# Nanobody replacements against a Lachnospiraceae acyl carrier protein

The target was an acyl carrier protein from Lachnospiraceae: MLDEFKKLMKEQYDIDNIELSSNFKTDFDLSSFDFIELICLVEERYGIEMDEDDYKSLNTVEDMITYIQEKIV

The starting nanobody, numbered sequentially along the chain like the target: QVQLQESGGGLVQAGGSLRLSCAASGRTDDDWLFGWFRQAPGKEREFVAAIRFTRSTTKYVDSVKGRFTISRDNSKNTVYLEMNSLKPEDTAVYYCGARKLPLGGRRRSERDDYWGQGTQVTVSS

Plausible as they may be, all the structures and binding effects described here were computed, not measured.

## Round 1: tryptophan 32 to tyrosine, arginine 52 to isoleucine

This pair ranked worse than the starting nanobody, which remained the template, the design on which replacements were made. In CDR2, Arg52 had formed a salt bridge with target Glu44, whereas the shorter, uncharged isoleucine packed against target Cys40. Position 32 in CDR1 made no lasting contact either way. Losing a positive charge against this acidic surface may have contributed, although the nanobody's Lys65 also lost its bridge to target Glu52.

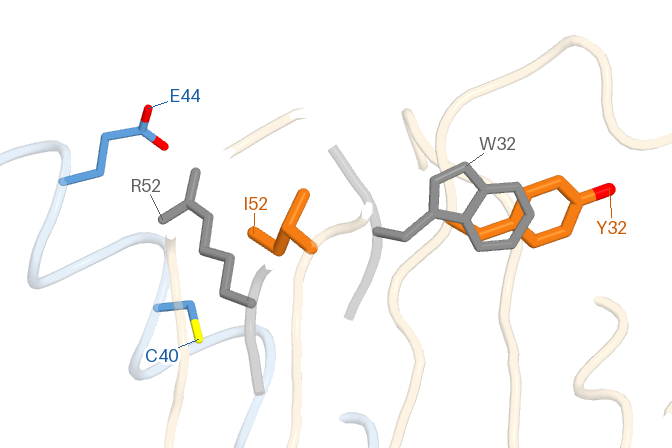
Arginine 52 to isoleucine and tryptophan 32 to tyrosine, with old side chains in gray, new ones in orange, and target Cys40 and Glu44 in blue. Each close-up shows one of several predicted models, with close polar atoms joined by dashes; the description keeps to bonds found in a majority of the models.

## Round 2: leucine 33 to proline, lysine 59 to leucine

Predicted affinity fell sharply, and the model could not place the variant reliably. Leu33 in CDR1 had rested against target Phe33, Ile36 and Glu37. Lys59 in CDR2 had lain along target Ile36 and Tyr55, its amine forming a salt bridge with Glu43 and a hydrogen bond to the Met50 backbone. Leucine can make neither polar interaction, and proline may have distorted CDR1, so either could have been responsible.

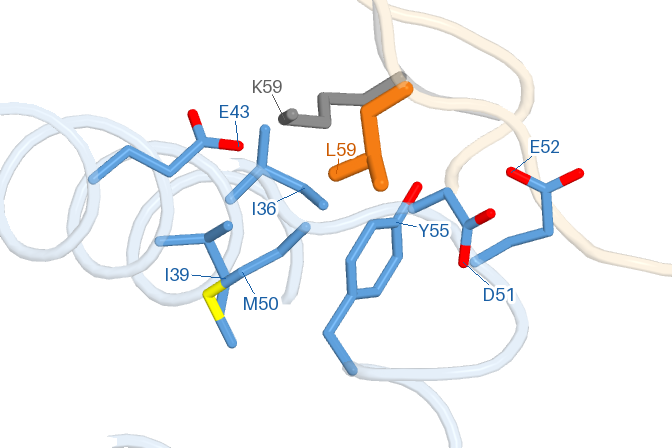
Lysine 59 to leucine, overlaid on the template's pose, with target Ile36, Glu43, Met50 and Tyr55 among the neighbors.

## Round 3: leucine 101 to isoleucine, arginine 107 to tyrosine

The ranking was essentially unchanged, and neither CDR3 replacement was kept. Leu101 had packed against target Glu37, and Arg107 against Tyr13 and Asp14. The isoleucine only grazed Glu37 and Leu41, and the tyrosine only Glu11, while the nanobody's Pro102 came away from target Gln12. Apparently the lost packing contributed little in this template.

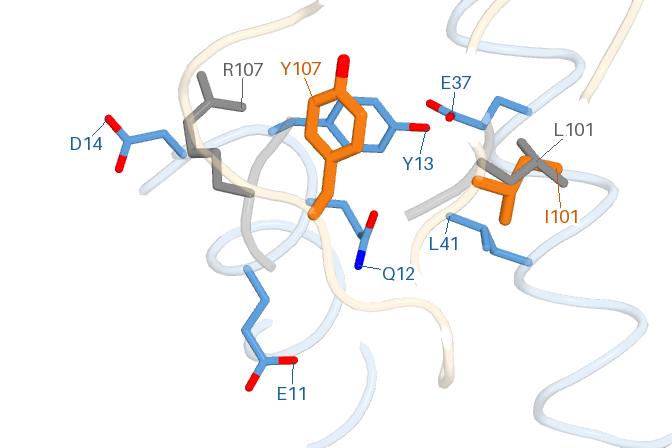
Arginine 107 to tyrosine and leucine 101 to isoleucine, near target Glu11, Tyr13, Asp14, Glu37 and Leu41.

## Round 4: alanine 98 to glycine, arginine 106 to tyrosine

Predicted affinity held level, so the template stayed. Both CDR3 positions were marginal before and after, with 98 brushing target Phe33 and 106 brushing Gln12. The nanobody's Arg108 gained a salt bridge to target Asp34, without evident benefit.

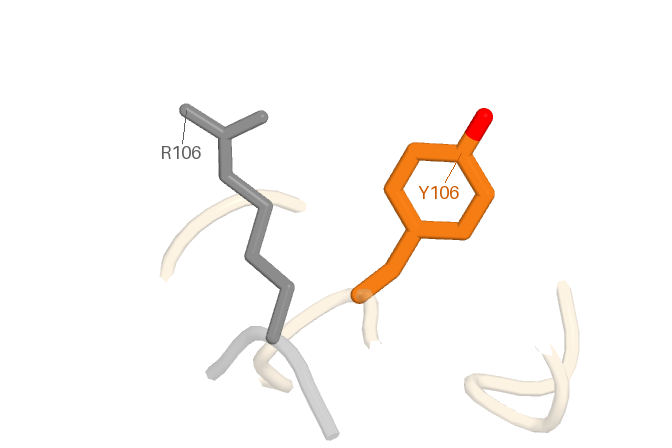
Arginine 106 to tyrosine, with no target residue near enough to be drawn.

## Round 5: leucine 33 to lysine, arginine 52 to phenylalanine, alanine 98 to phenylalanine, arginine 99 to lysine

By the model, this variant was less likely to bind. Lys33 formed a salt bridge with target Glu37 but gave up leucine's hydrophobic contacts with Phe33 and Ile36. The nanobody's Phe52 exchanged the Glu44 bridge for packing on target Ile36, Glu37 and Cys40, and its Phe98 remained peripheral. In CDR3, Arg99 had bridged both target Asp34 and Glu37, but lysine, lacking the broad guanidinium group, bridged only Asp34. The whole pose shifted, making blame hard to assign.

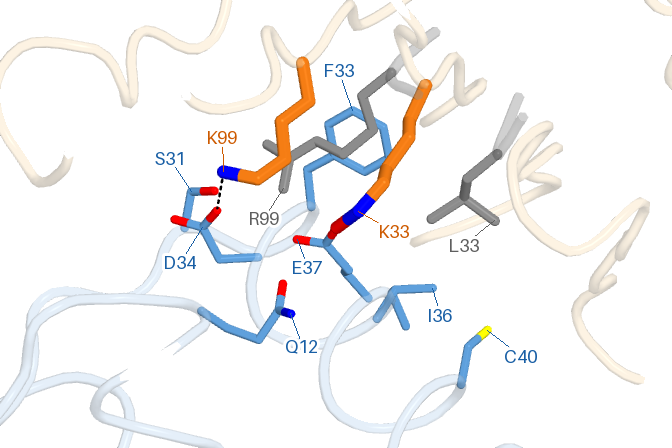
Arginine 99 to lysine and leucine 33 to lysine, around target Phe33, Asp34, Ile36 and Glu37.

## Round 6: leucine 33 to methionine, arginine 52 to asparagine, arginine 55 to valine, arginine 99 to isoleucine

Together these lowered predicted affinity. Methionine preserved leucine's contacts, but the arginines' salt bridges all disappeared. In CDR2, Asn52 scarcely reached target Cys40, and Val55 merely packed against Glu44. Ile99 still lay against target Phe33 and Glu37, with no charge to offer. Packing alone seemed a poor substitute along this acidic helix.

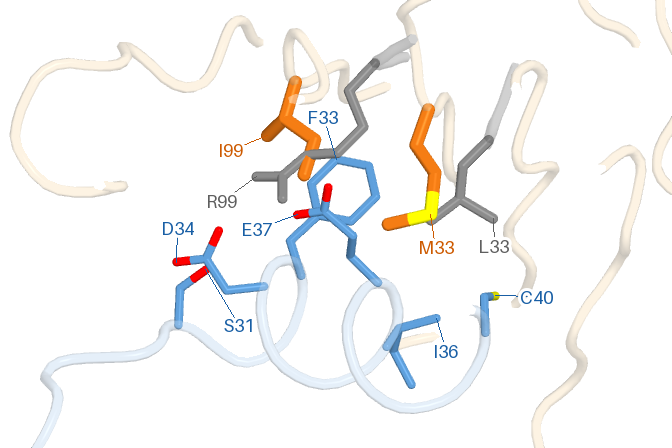
Leucine 33 to methionine and arginine 99 to isoleucine, facing target Phe33, Asp34, Ile36 and Glu37.

## Round 7: arginine 52 to lysine, alanine 98 to threonine, glycine 105 to tyrosine, arginine 108 to histidine

The combination ranked below the template. Lys52 kept the bridge to target Glu44 and added packing on Cys40, but neighboring Arg55 lost its own Glu44 bridge. In CDR3, Thr98 and Tyr105 stayed marginal, while histidine, shorter and mostly neutral, could not maintain Arg108's bridge to target Glu37. The lost charge pairs were a plausible cause.

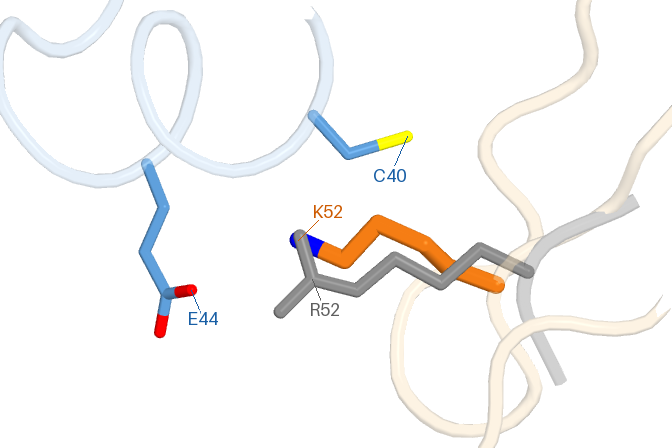
Arginine 52 to lysine, beside target Cys40 and Glu44.

## Round 8: leucine 33 to isoleucine, proline 102 to tyrosine

Predicted affinity rose, and this variant became the template. Ile33 retained target Phe33 and Glu37, trading Ile36 for Cys40. In CDR3, Pro102 had packed against target Gln12, whereas Tyr102 made a backbone hydrogen bond with it. The flanking Leu101 and Leu103 gained packing on target Leu41 and Glu44, respectively. Removing proline's constraint may have let the loop settle, though the two replacements were not separated.

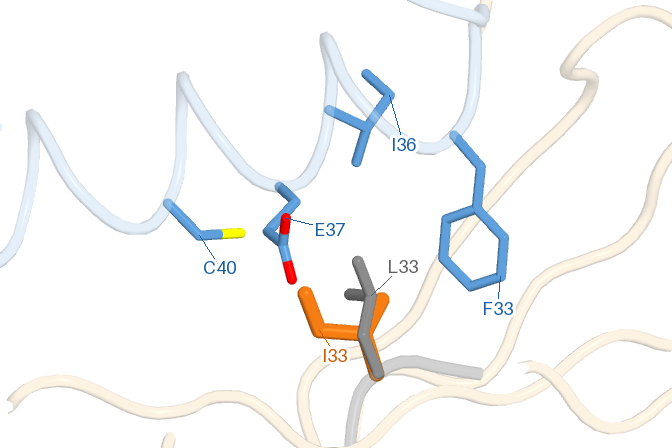
Leucine 33 to isoleucine, among target Phe33, Ile36, Glu37 and Cys40.

## Round 9: tryptophan 32 to tyrosine, isoleucine 33 to leucine, tyrosine 102 to proline, arginine 107 to proline

Against the new template, this set ranked worse. Leu33 regained target Ile36, Tyr32 touched nothing steadily, and Pro107 just skimmed target Glu11. Pro102 packed on target Gln12 and Leu41, but the backbone hydrogen bond was gone, and Leu101 lost its packing on target Glu37 and Leu41. This fitted the idea that prolines held CDR3 in a less suitable shape.

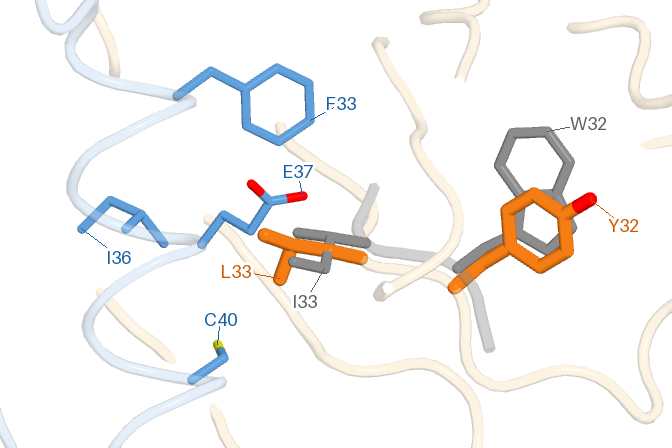
Isoleucine 33 to leucine and tryptophan 32 to tyrosine, with target Phe33, Ile36, Glu37 and Cys40.

## Round 10: aspartate 30 to glycine, arginine 52 to isoleucine

The model judged this pair less likely to bind. Position 30 in CDR1 had no lasting contact before or after. Ile52 again exchanged the bridge to target Glu44 for packing on Cys40, and the nanobody's Ile33 lost its own contact with that cysteine. The new packing may therefore have added little in this setting.

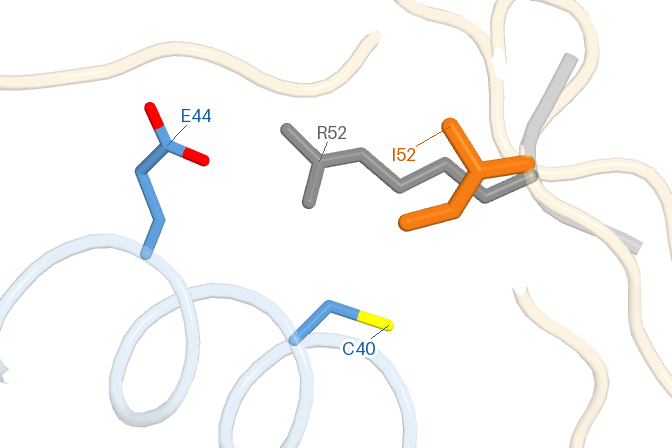
Arginine 52 to isoleucine, next to target Cys40 and Glu44.

## Round 11: arginine 99 to glycine, arginine 106 to proline

Predicted affinity was far lower. Arg99 had packed against target Phe33, Asp34 and Glu37 while pairing with both carboxylates, and glycine left only a glancing contact with Phe33. Arg106 had hardly engaged the target, so Arg99 was the likelier source of the loss, although Pro106 might also have bent the loop.

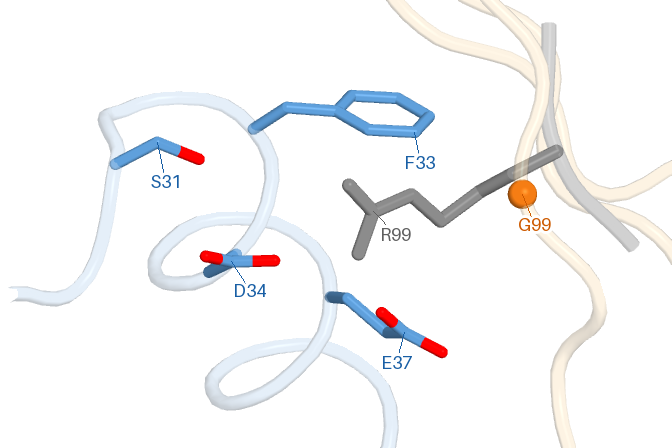
Arginine 99 to glycine, opposite target Ser31, Phe33, Asp34 and Glu37.

## Round 12: isoleucine 33 to leucine, arginine 52 to isoleucine, serine 56 to glycine, arginine 107 to tyrosine

This combination ranked better and was carried forward as the template. Leu33 kept target Phe33 and Glu37 but left Cys40, against which Ile52 now packed in place of bridging Glu44. Position 56 in CDR2 made no steady contact either way. Tyr107 packed against target Glu11, where arginine had been unengaged in the preceding template, and the nanobody's Arg106 and Arg108 gained backbone hydrogen bonds to target Gln12 and Glu11, respectively.

A better-seated CDR3 may have outweighed the lost bridge. Ile52 and Tyr107 had each appeared earlier without a gain, so their value probably depended on their companions.

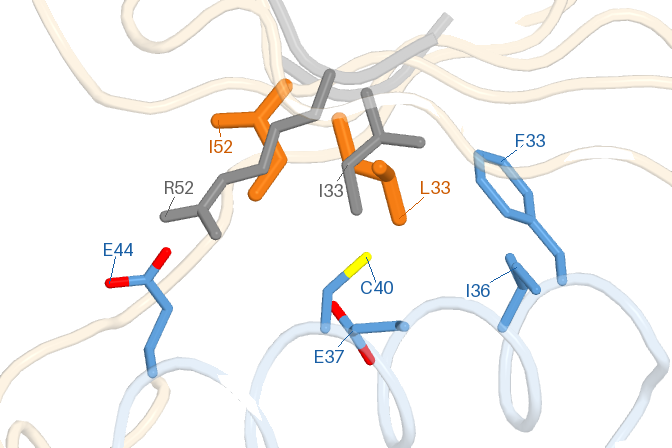
Isoleucine 33 to leucine and arginine 52 to isoleucine, along target Phe33, Ile36, Glu37, Cys40 and Glu44.

## Round 13: aspartate 30 to glycine, tryptophan 32 to tyrosine, arginine 106 to glycine, tyrosine 107 to lysine

Predicted affinity declined. The two CDR1 positions still made no steady contact. Gly106 moved its backbone hydrogen bond from target Gln12 to Glu11, and Lys107 only grazed Glu11, forming no salt bridge to replace the ring's packing. Farther away, the nanobody's Lys59 and Tyr60 lost their hold on target Tyr55, suggesting effects beyond the loop.

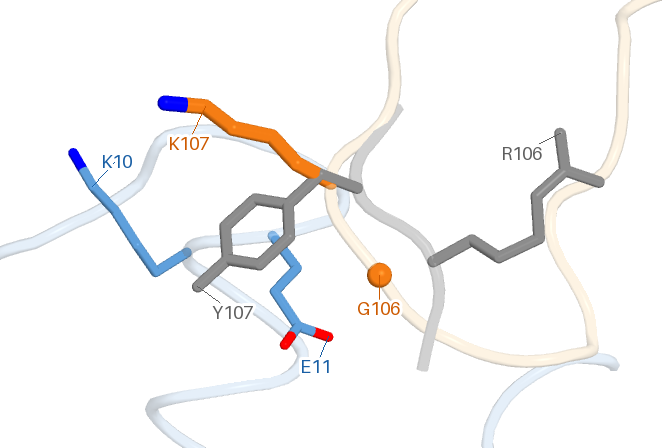
Arginine 106 to glycine and tyrosine 107 to lysine, near target Lys10 and Glu11.

## Round 14: threonine 57 to isoleucine, alanine 98 to leucine

The variant ranked far worse. Direct contacts explained little, since position 57 in CDR2 still only skirted target Glu43, and position 98 target Phe33. However, the nanobody's Tyr102 and Arg108 lost their hydrogen bonds with target Gln12. Extra bulk at the base of CDR3 may have displaced the loop.

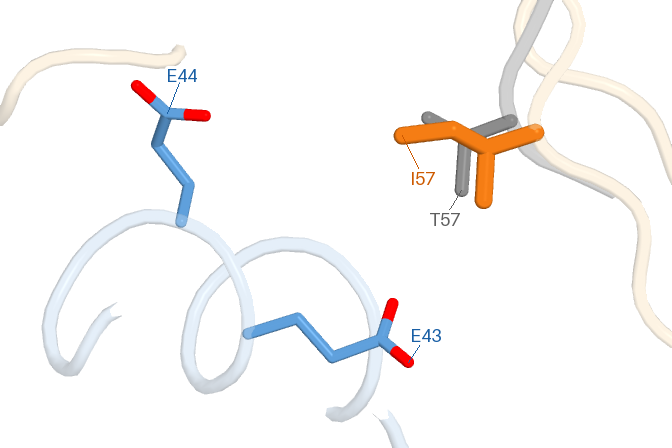
Threonine 57 to isoleucine, by target Glu43 and Glu44.

## Round 15: alanine 98 to tryptophan, arginine 108 to asparagine

By the model, binding became much less likely. In this template, Arg108 had hydrogen-bonded to the target's Glu11 backbone and to both backbone and side chain of Gln12, while also bridging Glu37. Short, neutral asparagine kept none of this. Trp98 added no real packing on target Phe33 and may have crowded the loop's base, so both replacements were suspect.

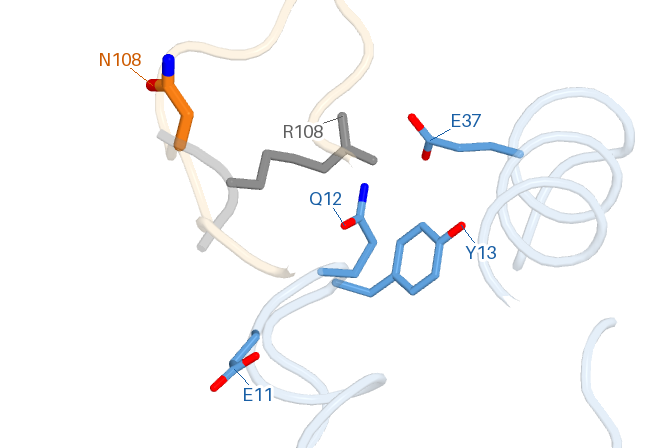
Arginine 108 to asparagine, with target Glu11, Gln12, Tyr13 and Glu37.

## Round 16: lysine 59 to valine, arginine 99 to aspartate

Predicted affinity dropped steeply, and no dependable pose emerged. Valine lacked the reach and charge with which Lys59 had crossed target Ile36, Ile39, Cys40 and Tyr55 and engaged Glu43 and the Met50 backbone. Aspartate at 99 would have faced target Asp34 and Glu37, presumably turning attraction into repulsion.

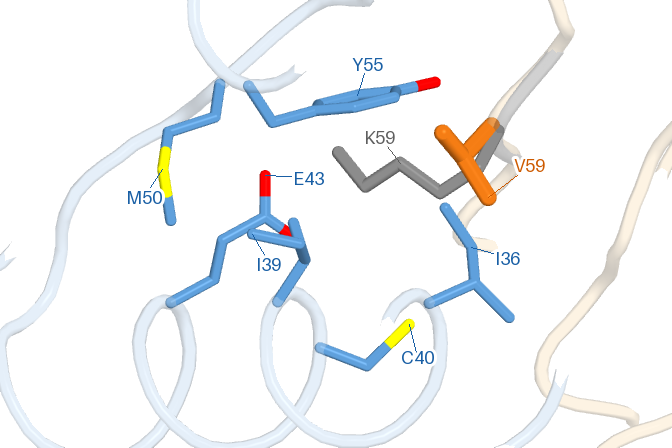
Lysine 59 to valine, superposed on the template's pose, with target Ile36, Ile39, Cys40, Glu43, Met50 and Tyr55.

## Round 17: arginine 106 to glycine, tyrosine 107 to lysine

These two ranked worse even without the CDR1 replacements of round 13. Again Gly106 bonded to target Glu11 instead of Gln12, and Lys107 lost tyrosine's packing. The framework's Lys65 also lost its bridges to target Glu52 and Asp53. A more flexible loop without the aromatic ring probably sat less securely.

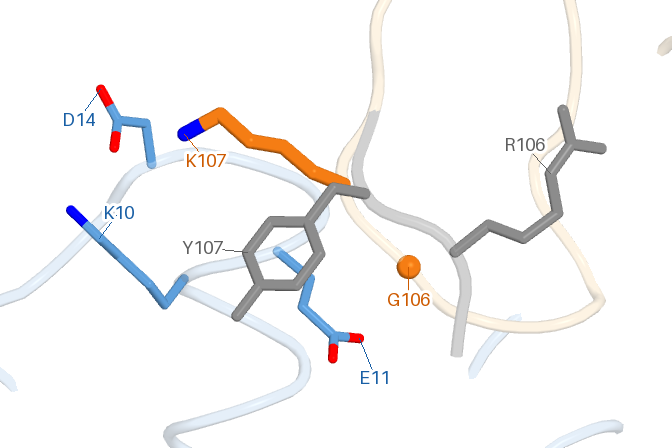
Arginine 106 to glycine and tyrosine 107 to lysine, alongside target Lys10, Glu11 and Asp14.

## Round 18: leucine 33 to threonine, glycine 35 to leucine, arginine 99 to glutamate, tyrosine 107 to phenylalanine

Predicted affinity was much lower, and the variant's placement was uncertain. Threonine offered less hydrophobic surface to target Phe33, and leucine added bulk in CDR1 where Gly35 had just brushed that ring. Phenylalanine preserved the ring that had packed on target Glu11. Glu99, bringing negative charge toward target Asp34 and Glu37, was the most obvious liability, though it was not isolated.

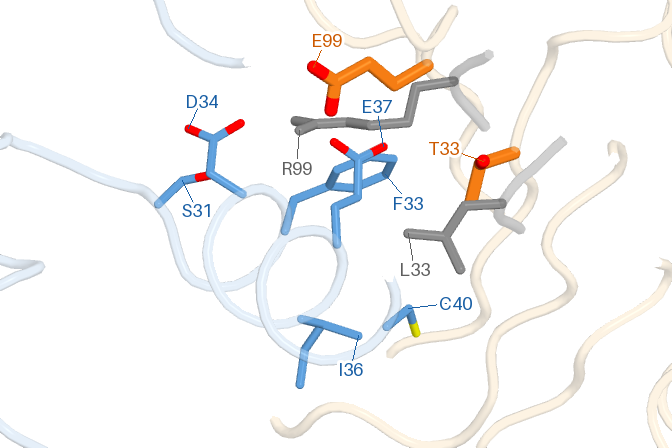
Arginine 99 to glutamate and leucine 33 to threonine, with target Phe33, Asp34, Ile36 and Glu37.

## The final design and what the target wants

The round 12 template was the best overall, ranking far above the start with a confidently modelled interface. It carried arginine 52 to isoleucine, serine 56 to glycine, proline 102 to tyrosine and arginine 107 to tyrosine.

Its sequence: QVQLQESGGGLVQAGGSLRLSCAASGRTDDDWLFGWFRQAPGKEREFVAAIIFTRGTTKYVDSVKGRFTISRDNSKNTVYLEMNSLKPEDTAVYYCGARKLYLGGRYRSERDDYWGQGTQVTVSS

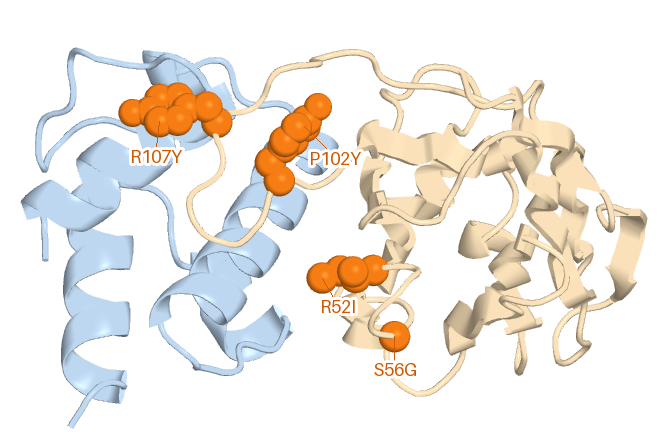
The final complex, with the target pale blue, the nanobody pale orange, and side chains differing from the start as orange spheres.

The predictions favored long, positive side chains against the target's acidic residues: Arg99 at Asp34 and Glu37, Lys59 at Glu43, and Arg108 at Glu37 and Gln12. Every variant that replaced one of these ranked worse, though always with other replacements present. The nanobody's Arg55 and Lys65 supplied further bridges, to target Glu44 and to Glu52 and Asp53, respectively.

Between those charges, the model favored hydrophobic cover. The nanobody's Leu33, Phe37 and Trp115 met target Phe33, its Phe47 met Ile36, and its Ile52 met Cys40, although that isoleucine ranked well in only one combination. In CDR3, the preferred design held target Glu11 and Gln12 through backbone hydrogen bonds, with tyrosines at 102 and 107 and arginine at 106.

The predictions argued against acidic or very small residues at nanobody position 99, short hydrophobic ones at 59, bulk at 98, and proline or polar residues at 33, with the caution that each was seen only in combination.